Scientist: The target is the DUF2188 domain-containing protein from Baekduia soli.

Target sequence: MAGAPGRRYRRTMTGHPSVLHVSPGHDGAWVVADDEDRDTQLSRHADASEALRVATERLRRHGGGEVLVHDRYHHVHPHRCAGRV

Starting nanobody, numbered sequentially along the chain: QVQLVESGGGVVQTGDSLMLSCTVSGHISSDYAIGWFRQTPRKQREFVAAILWEVGLPIYGNSVKGRFTVSRDNAKNMVYLRMNSLKPEDTAVYFCAVQLKWNGYSDDPSSYDYWGQGTQVTVSS

Structure prediction before any mutation:
Amino acid sequence: MAGAPGRRYRRTMTGHPSVLHVSPGHDGAWVVADDEDRDTQLSRHADASEALRVATERLRRHGGGEVLVHDRYHHVHPHRCAGRV
Amino acid sequence: QVQLVESGGGVVQTGDSLMLSCTVSGHISSDYAIGWFRQTPRKQREFVAAILWEVGLPIYGNSVKGRFTVSRDNAKNMVYLRMNSLKPEDTAVYFCAVQLKWNGYSDDPSSYDYWGQGTQVTVSS
């Protein structure tokens, strides 16, 4: 079968992620992960707000991008953030 | 310890727009999620929309998506619900409410810690 539709993992060829996920963990923590490496937790936070703050700041330092916020029903709410530069 | 006061309700015609405001008193934490719910007699409160305070991330109920917009004014500690293309089915008492720490469940009234007293919206045909 052909490759996965819709998303190109190579949008971050400059070495910086352009899509991050903020997801609830099974223990009540909130996890920040790279879209292209969902198995590796970039950071863990007690609060969703802190995870979202950390994710947006990482993107802003590196040219902006999108944070995909997962709720506990596994619905995804995108948040676009602009780069500082 | 957190008080919420809704304003802006009233009687309007089908097709009109109306904006509701929610003033949030007390200390506002970036952890807050502020939600709008509505209720008619004999029905459970229906989720309308929520906003996560940290970055102003909106979340919408299915029945209002595309017609309603939630936003916040960080400096004024206010949340707004702009309601466009109003229908008689939107007639309800509208409540704002807060989760002091968003738990990932926006549409569950039992997750909200404090509630306003509500404002009536009536949409005439």

Colleague: All structures and mutation effects here are computed predictions, not measurements.

Scientist: The first variant combines S30Y in CDR1, I59N in CDR2 and W102V in CDR3. Ser30 hydrogen-bonds to target Arg53, Ile59 rests on target His77, and Trp102 contacts target Trp30, Ala48, Val69 and Asp71. How does the interaction change?

Colleague: It is predicted to be greatly diminished, with no reliable pose. Losing the large tryptophan ring is a plausible cause, but the mutations aren't separated.

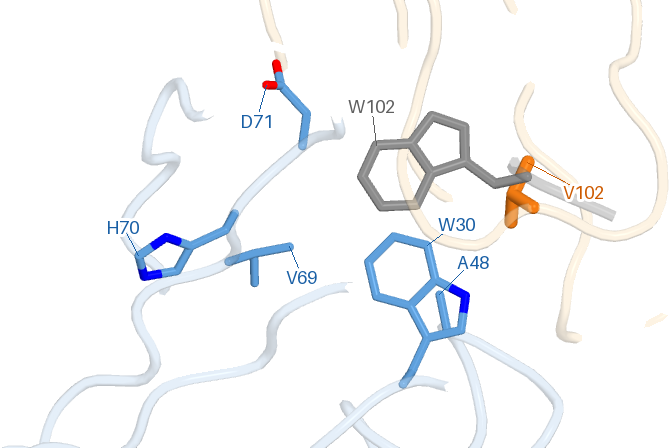
W102V overlaid on the earlier pose, with the old side chain gray, the new one orange, and target residues including Trp30, Ala48 and Val69 blue. The close-ups each come from a single predicted structure, whose polar contacts are dashed; the text counts only contacts that most of the models share.

Scientist: In CDR3, Gly104 makes a backbone-to-backbone hydrogen bond with target Arg72. Is G104F beneficial?

Colleague: No, it is predicted to be highly detrimental, leaving the binder's placement uncertain. A ring may not fit where the backbones meet.

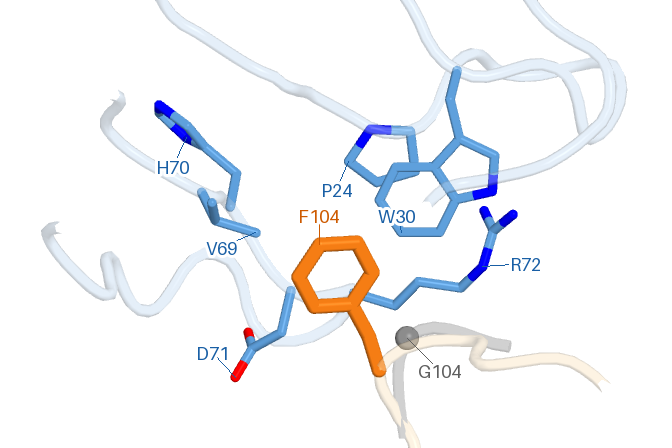
G104F on the earlier pose, near target Trp30, Asp71 and Arg72.

Scientist: V55P, I59F and G104S change residues touching target His79, His77 and Arg72, respectively. Good idea or bad?

Colleague: Bad; predicted binding drops steeply, and no dependable pose emerges. Proline might distort CDR2, or either larger replacement might crowd the target.

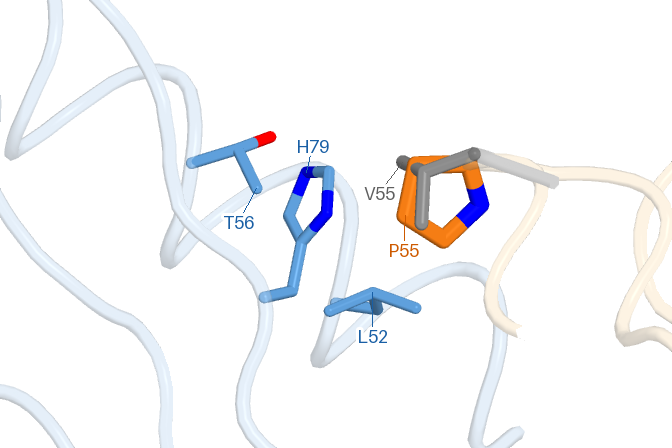
V55P on the earlier pose, near target Leu52, Thr56 and His79.

Scientist: G104A adds just a methyl group beside that backbone bond to target Arg72. Is the effect on affinity positive, negative or null?

Colleague: Strongly negative in the prediction, again without a trustworthy pose. Since even alanine is disfavored, the loop probably needs glycine's tiny size or backbone freedom.

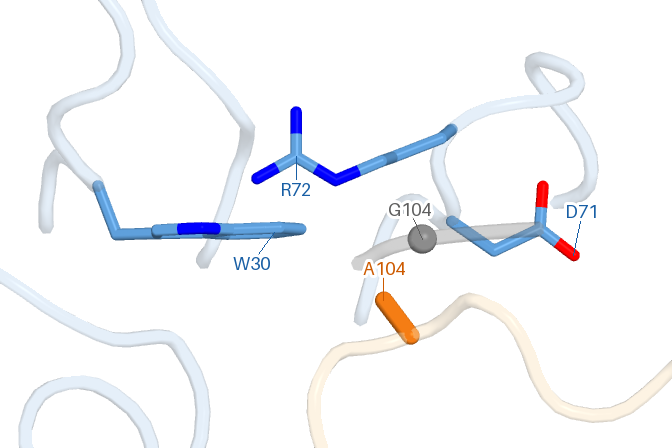
G104A beside target Trp30, Asp71 and Arg72.

Scientist: In CDR2, Leu57 lies against target Val69, His77 and His79, while binder Leu52 and Pro58 lack steady contacts. What do L52V, L57F and P58E do to the interaction?

Colleague: They enhance it in the prediction, and this variant becomes the baseline. Phe57 keeps those partners and adds target Leu52, while Val52 and Glu58 only graze target Leu52 and Pro78. The pose shifts: binder Val55 reaches target Thr56, and binder Asp31 trades its proximity to negative target Asp47 for a salt bridge with Arg53. The ring may fill its largely nonpolar patch better, though the gain belongs to the combination.

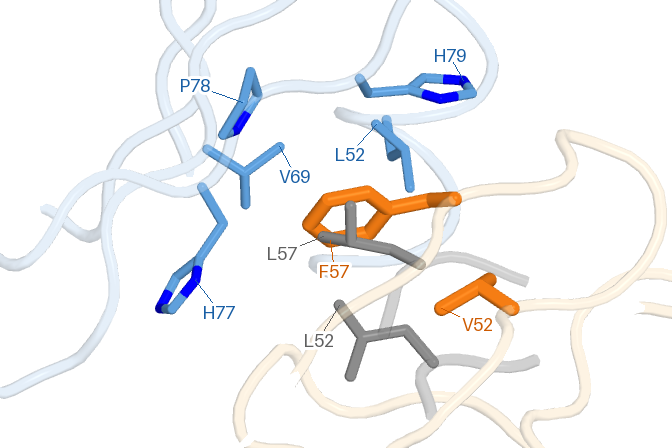
L57F and L52V with target Leu52, Val69, His77 and His79.

Scientist: Does F57S, replacing the ring against target Leu52, Val69, His77 and His79, help engagement?

Colleague: No, predicted binding is far weaker, with no clear pose. Serine is probably too small and polar to cover that patch.

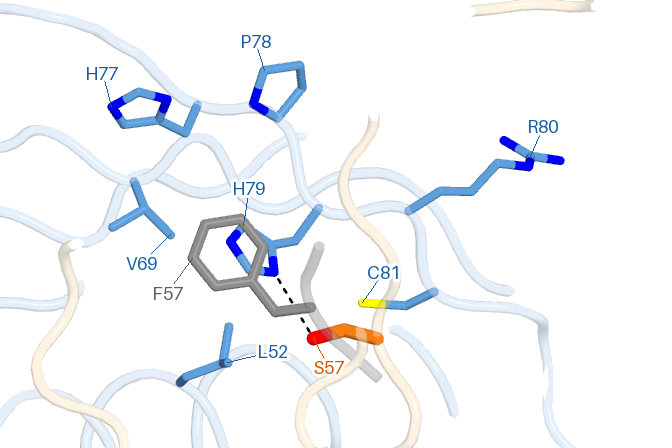
F57S among target Leu52, Val69, His77 and His79.

Scientist: In this baseline's CDR2, Glu54 has no consistent contact and Gly56 brushes target His79. Are E54L and G56I a good idea?

Colleague: A bad one; expected binding falls sharply. Leu54 meets target Ala48, Ser49 and Leu52, while Ile56 finds no steady partner. The binder shifts, losing Asp31's salt bridge and Val55's contacts with target Thr56 and Arg60. The new packing apparently cannot compensate.

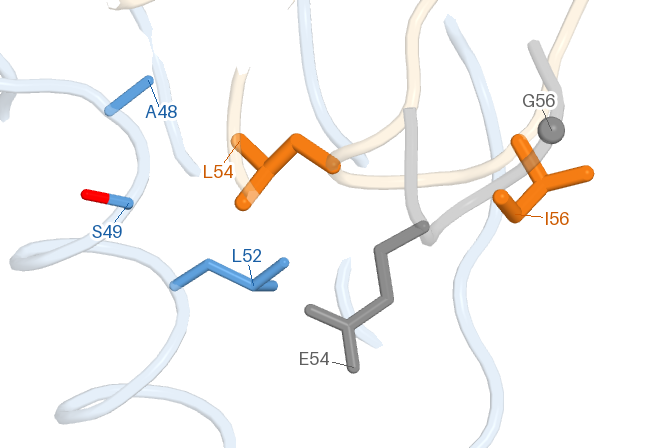
E54L and G56I with target Ala48, Ser49 and Leu52, the old binder overlaid on the new pose.

Scientist: Tyr105 in CDR3 leans on target Trp30, Asp71 and Arg72. Which way, if any, does Y105D move affinity?

Colleague: Upward, by prediction, so it joins the baseline. Asp105 contacts target Arg72 and Tyr73, forming a salt bridge with the arginine and a hydrogen bond to its backbone. Binder Asp108 also hydrogen-bonds to that tyrosine. These gains seem to outweigh repulsion from nearby target Asp71.

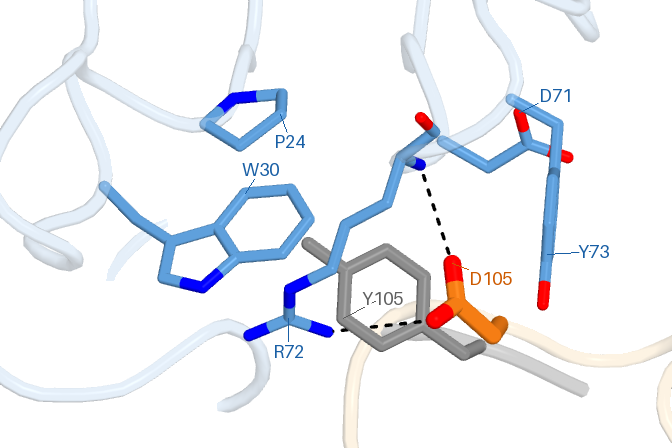
Y105D with target Trp30, Asp71, Arg72 and Tyr73.

Scientist: D105Q replaces that salt-bridging aspartate, and I59L changes the residue on target His77. How does the pair alter the interaction?

Colleague: The modelled interaction is enhanced, and both carry forward. Leu59 still touches target His77. Gln105 keeps the hydrogen bond to target Arg72's backbone and adds one to Asp71, although the salt bridge and binder Asp108's bond disappear. Turning repulsion into a hydrogen bond could explain it, but Leu59 may contribute.

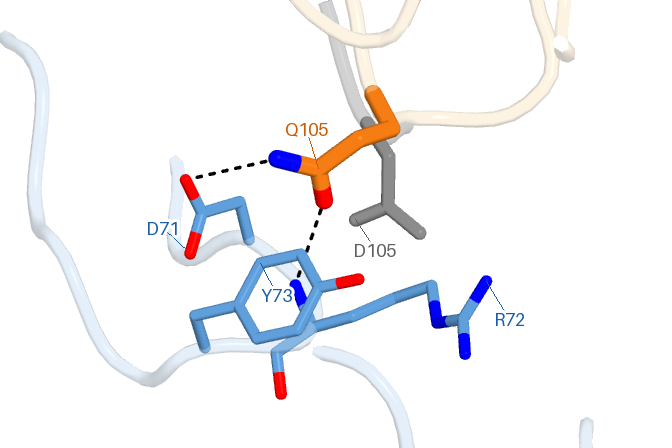
D105Q beside target Asp71, Arg72 and Tyr73.

Scientist: Gly56 grazes target His79, Phe57 covers the patch around target Val69, and Leu59 meets target His77. Are G56R, F57D and L59I beneficial together?

Colleague: No, they are predicted to be very harmful, and the pose is unresolved. Burying aspartate's charge in that patch is one likely cost.

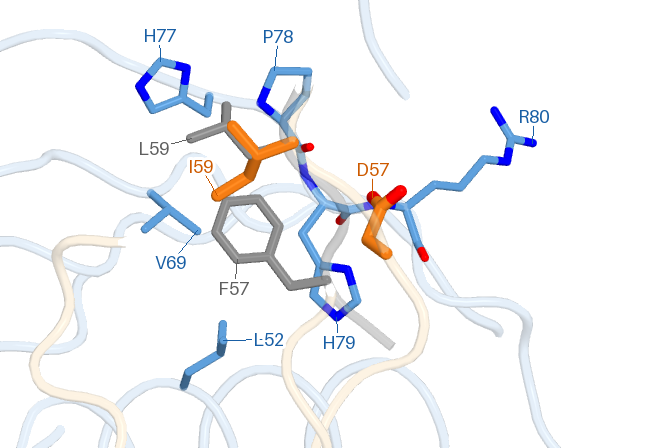
F57D and L59I on the earlier pose, near target Leu52, Val69, His77 and His79.

Scientist: Lys101 in CDR3 forms a salt bridge with target Asp47. K101R: good idea or bad?

Colleague: Neither, really. Predicted binding holds about steady, so lysine stays. Arginine keeps the bridge and touches target Ser49, but approaches positive target Arg53, and binder Asp31 loses its hydrogen bond to Ser49. Gains and losses may cancel.

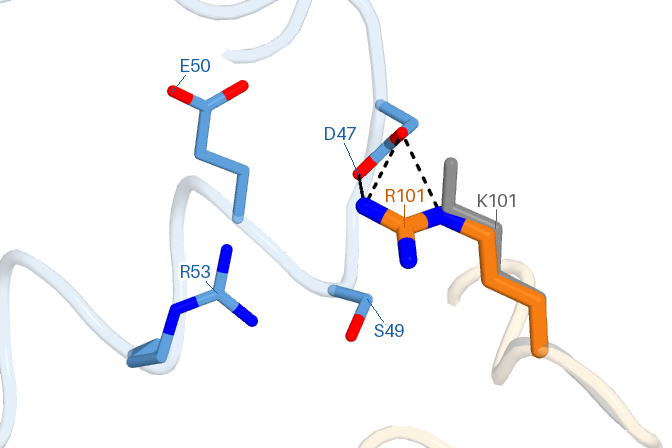
K101R with target Asp47, Ser49 and Arg53.

Scientist: Phe57 and Trp102 share target Leu52 and Val69, and the tryptophan also touches target Ala48 and Ser49. Is swapping the rings, F57W with W102F, positive, negative or null?

Colleague: Strongly negative for computed affinity. Trp57 keeps its patch and adds a hydrogen bond to target Pro78's backbone, but Phe102 loses target Val69. Each site may prefer its own ring size, though either mutation could be responsible.

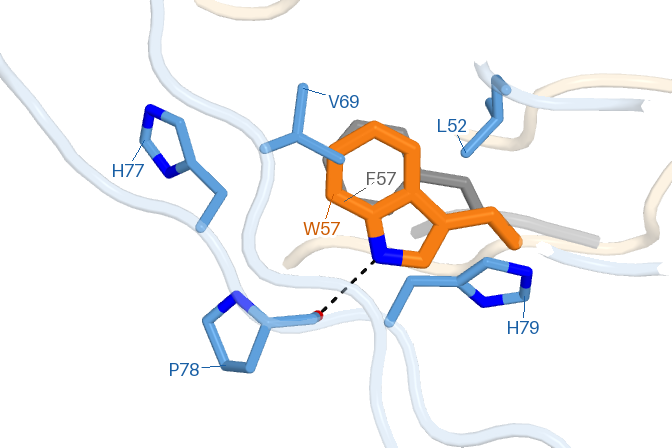
F57W with target Leu52, Val69, His77, Pro78 and His79.

Scientist: How does F57I alter the interaction, where the ring meets target Leu52, Val69, His77 and His79?

Colleague: It is predicted to weaken greatly, with no convincing pose. Hydrophobicity alone seems insufficient; branched isoleucine lacks the ring's reach and flat face.

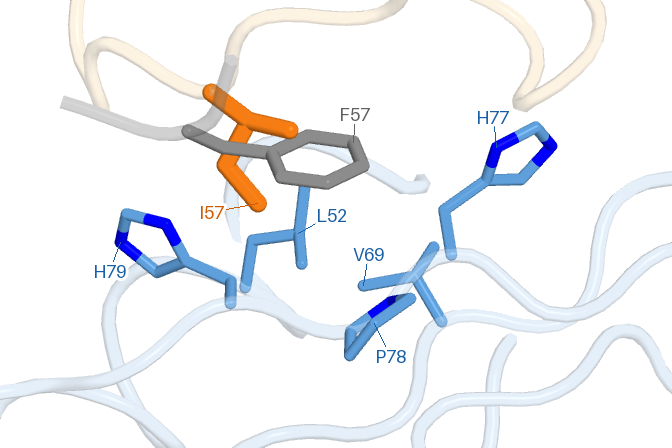
F57I among target Leu52, Val69, His77 and His79.

Scientist: Is F57R beneficial at that same patch?

Colleague: No, it is expected to be severely detrimental, and the binder cannot be placed reliably. Arginine has reach, but its charge probably suits the target's leucine and valine poorly.

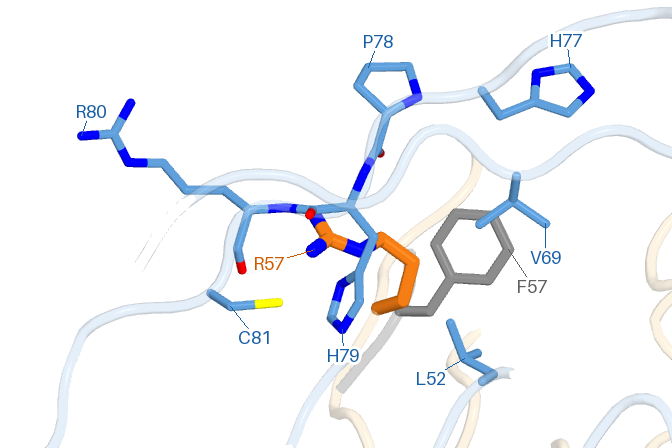
F57R on the earlier pose, near target Leu52, Val69, His77 and His79.

Scientist: F57L restores the original leucine there, while Q105E changes the amide bonded to target Asp71 and Arg72. A good move?

Colleague: A bad one; modelled binding drops a long way. Leu57 misses target His77. Glu105 forms a salt bridge with target Arg72 but loses both of glutamine's hydrogen bonds. Either change could matter.

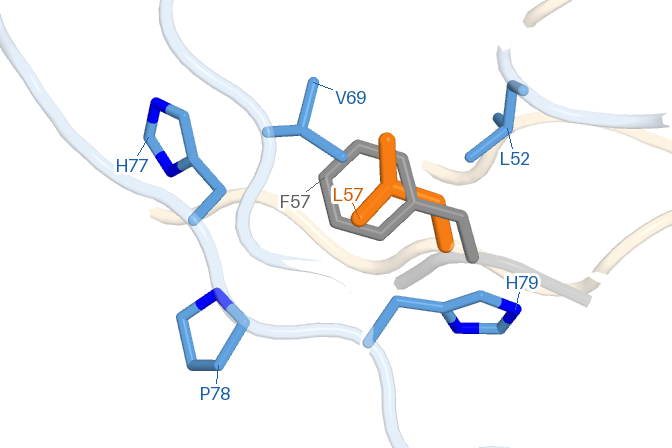
F57L with target Leu52, Val69, His77 and His79.

Scientist: Suppose F57L comes instead with G56S, at the glycine skimming target His79. What is the effect on affinity?

Colleague: Strongly negative, as predicted for the previous pair. Ser56 still only skims target His79, and Leu57 again misses His77. Both variants also lose binder Val55's backbone hydrogen bond to target Arg60, which suggests a shared cost of leucine without isolating it.

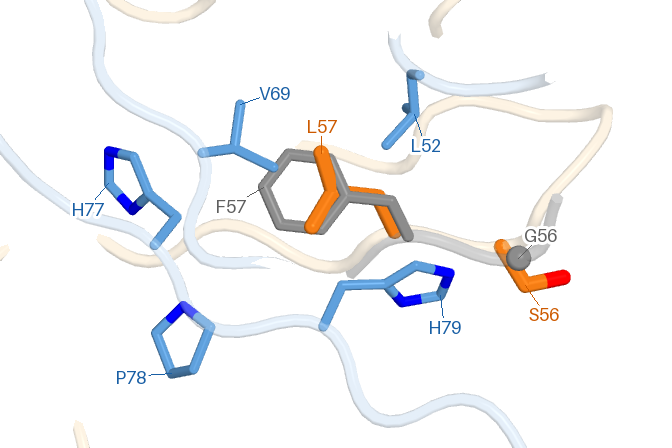
F57L and G56S with target Leu52, Val69, His77 and His79.

Scientist: Asp31 in CDR1 hydrogen-bonds to target Ser49, Trp102 spans the target helix and Val69, and Asn103 lightly touches target Trp30 and Ala48. How do D31W, W102L and N103T change the interaction?

Colleague: The predicted interaction is much diminished. Trp31 and Thr103 make only glancing contacts, and Leu102 sits against target Trp30, Ala48 and Asp71. The pose shifts and Phe57 loses target Val69, so together they probably disrupt the central packing.

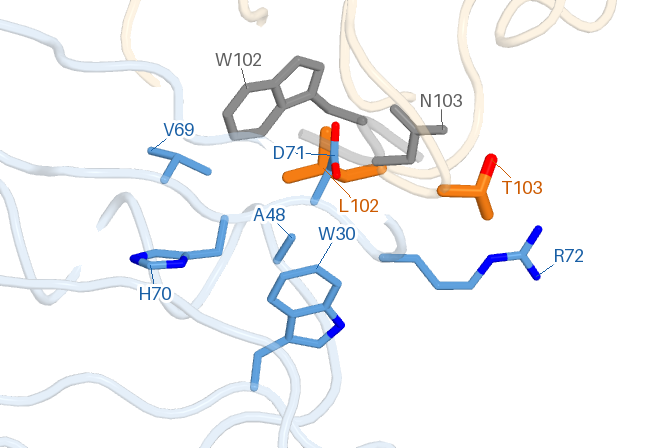
W102L and N103T near target Trp30, Ala48, Asp71 and Arg72, the old binder overlaid on the new pose.

Scientist: Which design is best overall?

Colleague: The one carrying L52V, L57F, P58E, I59L and Y105Q. It has a confidently modelled interface and far better predicted binding than the start.

Its sequence: QVQLVESGGGVVQTGDSLMLSCTVSGHISSDYAIGWFRQTPRKQREFVAAIVWEVGFELYGNSVKGRFTVSRDNAKNMVYLRMNSLKPEDTAVYFCAVQLKWNGQSDDPSSYDYWGQGTQVTVSS

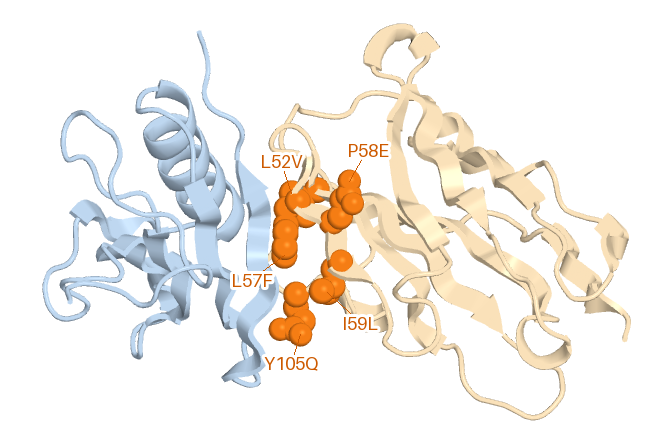
The final complex, with the target pale blue, the binder pale orange, and side chains differing from the start as orange spheres.

Scientist: What does this target want from a binder?

Colleague: The predictions favor two aromatic residues around target Leu52 and Val69: Phe57, extending to the strand's His77 and His79, and Trp102, extending to the helix's Ala48 and Ser49. Aliphatic Val55 and Leu59 flank them, against the target helix and His77 respectively.

Around that core, they favor glycine at binder position 104, a neutral amide at 105 to hydrogen-bond with target Asp71 and Arg72's backbone, and Asp31 beside target Ser49. Either lysine or arginine at 101 can pair with target Asp47.

They argue against any side chain at 104, and against small, charged or aliphatic replacements for Phe57. Shrinking Trp102 or replacing Gly56 also looks unfavorable, though that evidence comes only from combined mutations.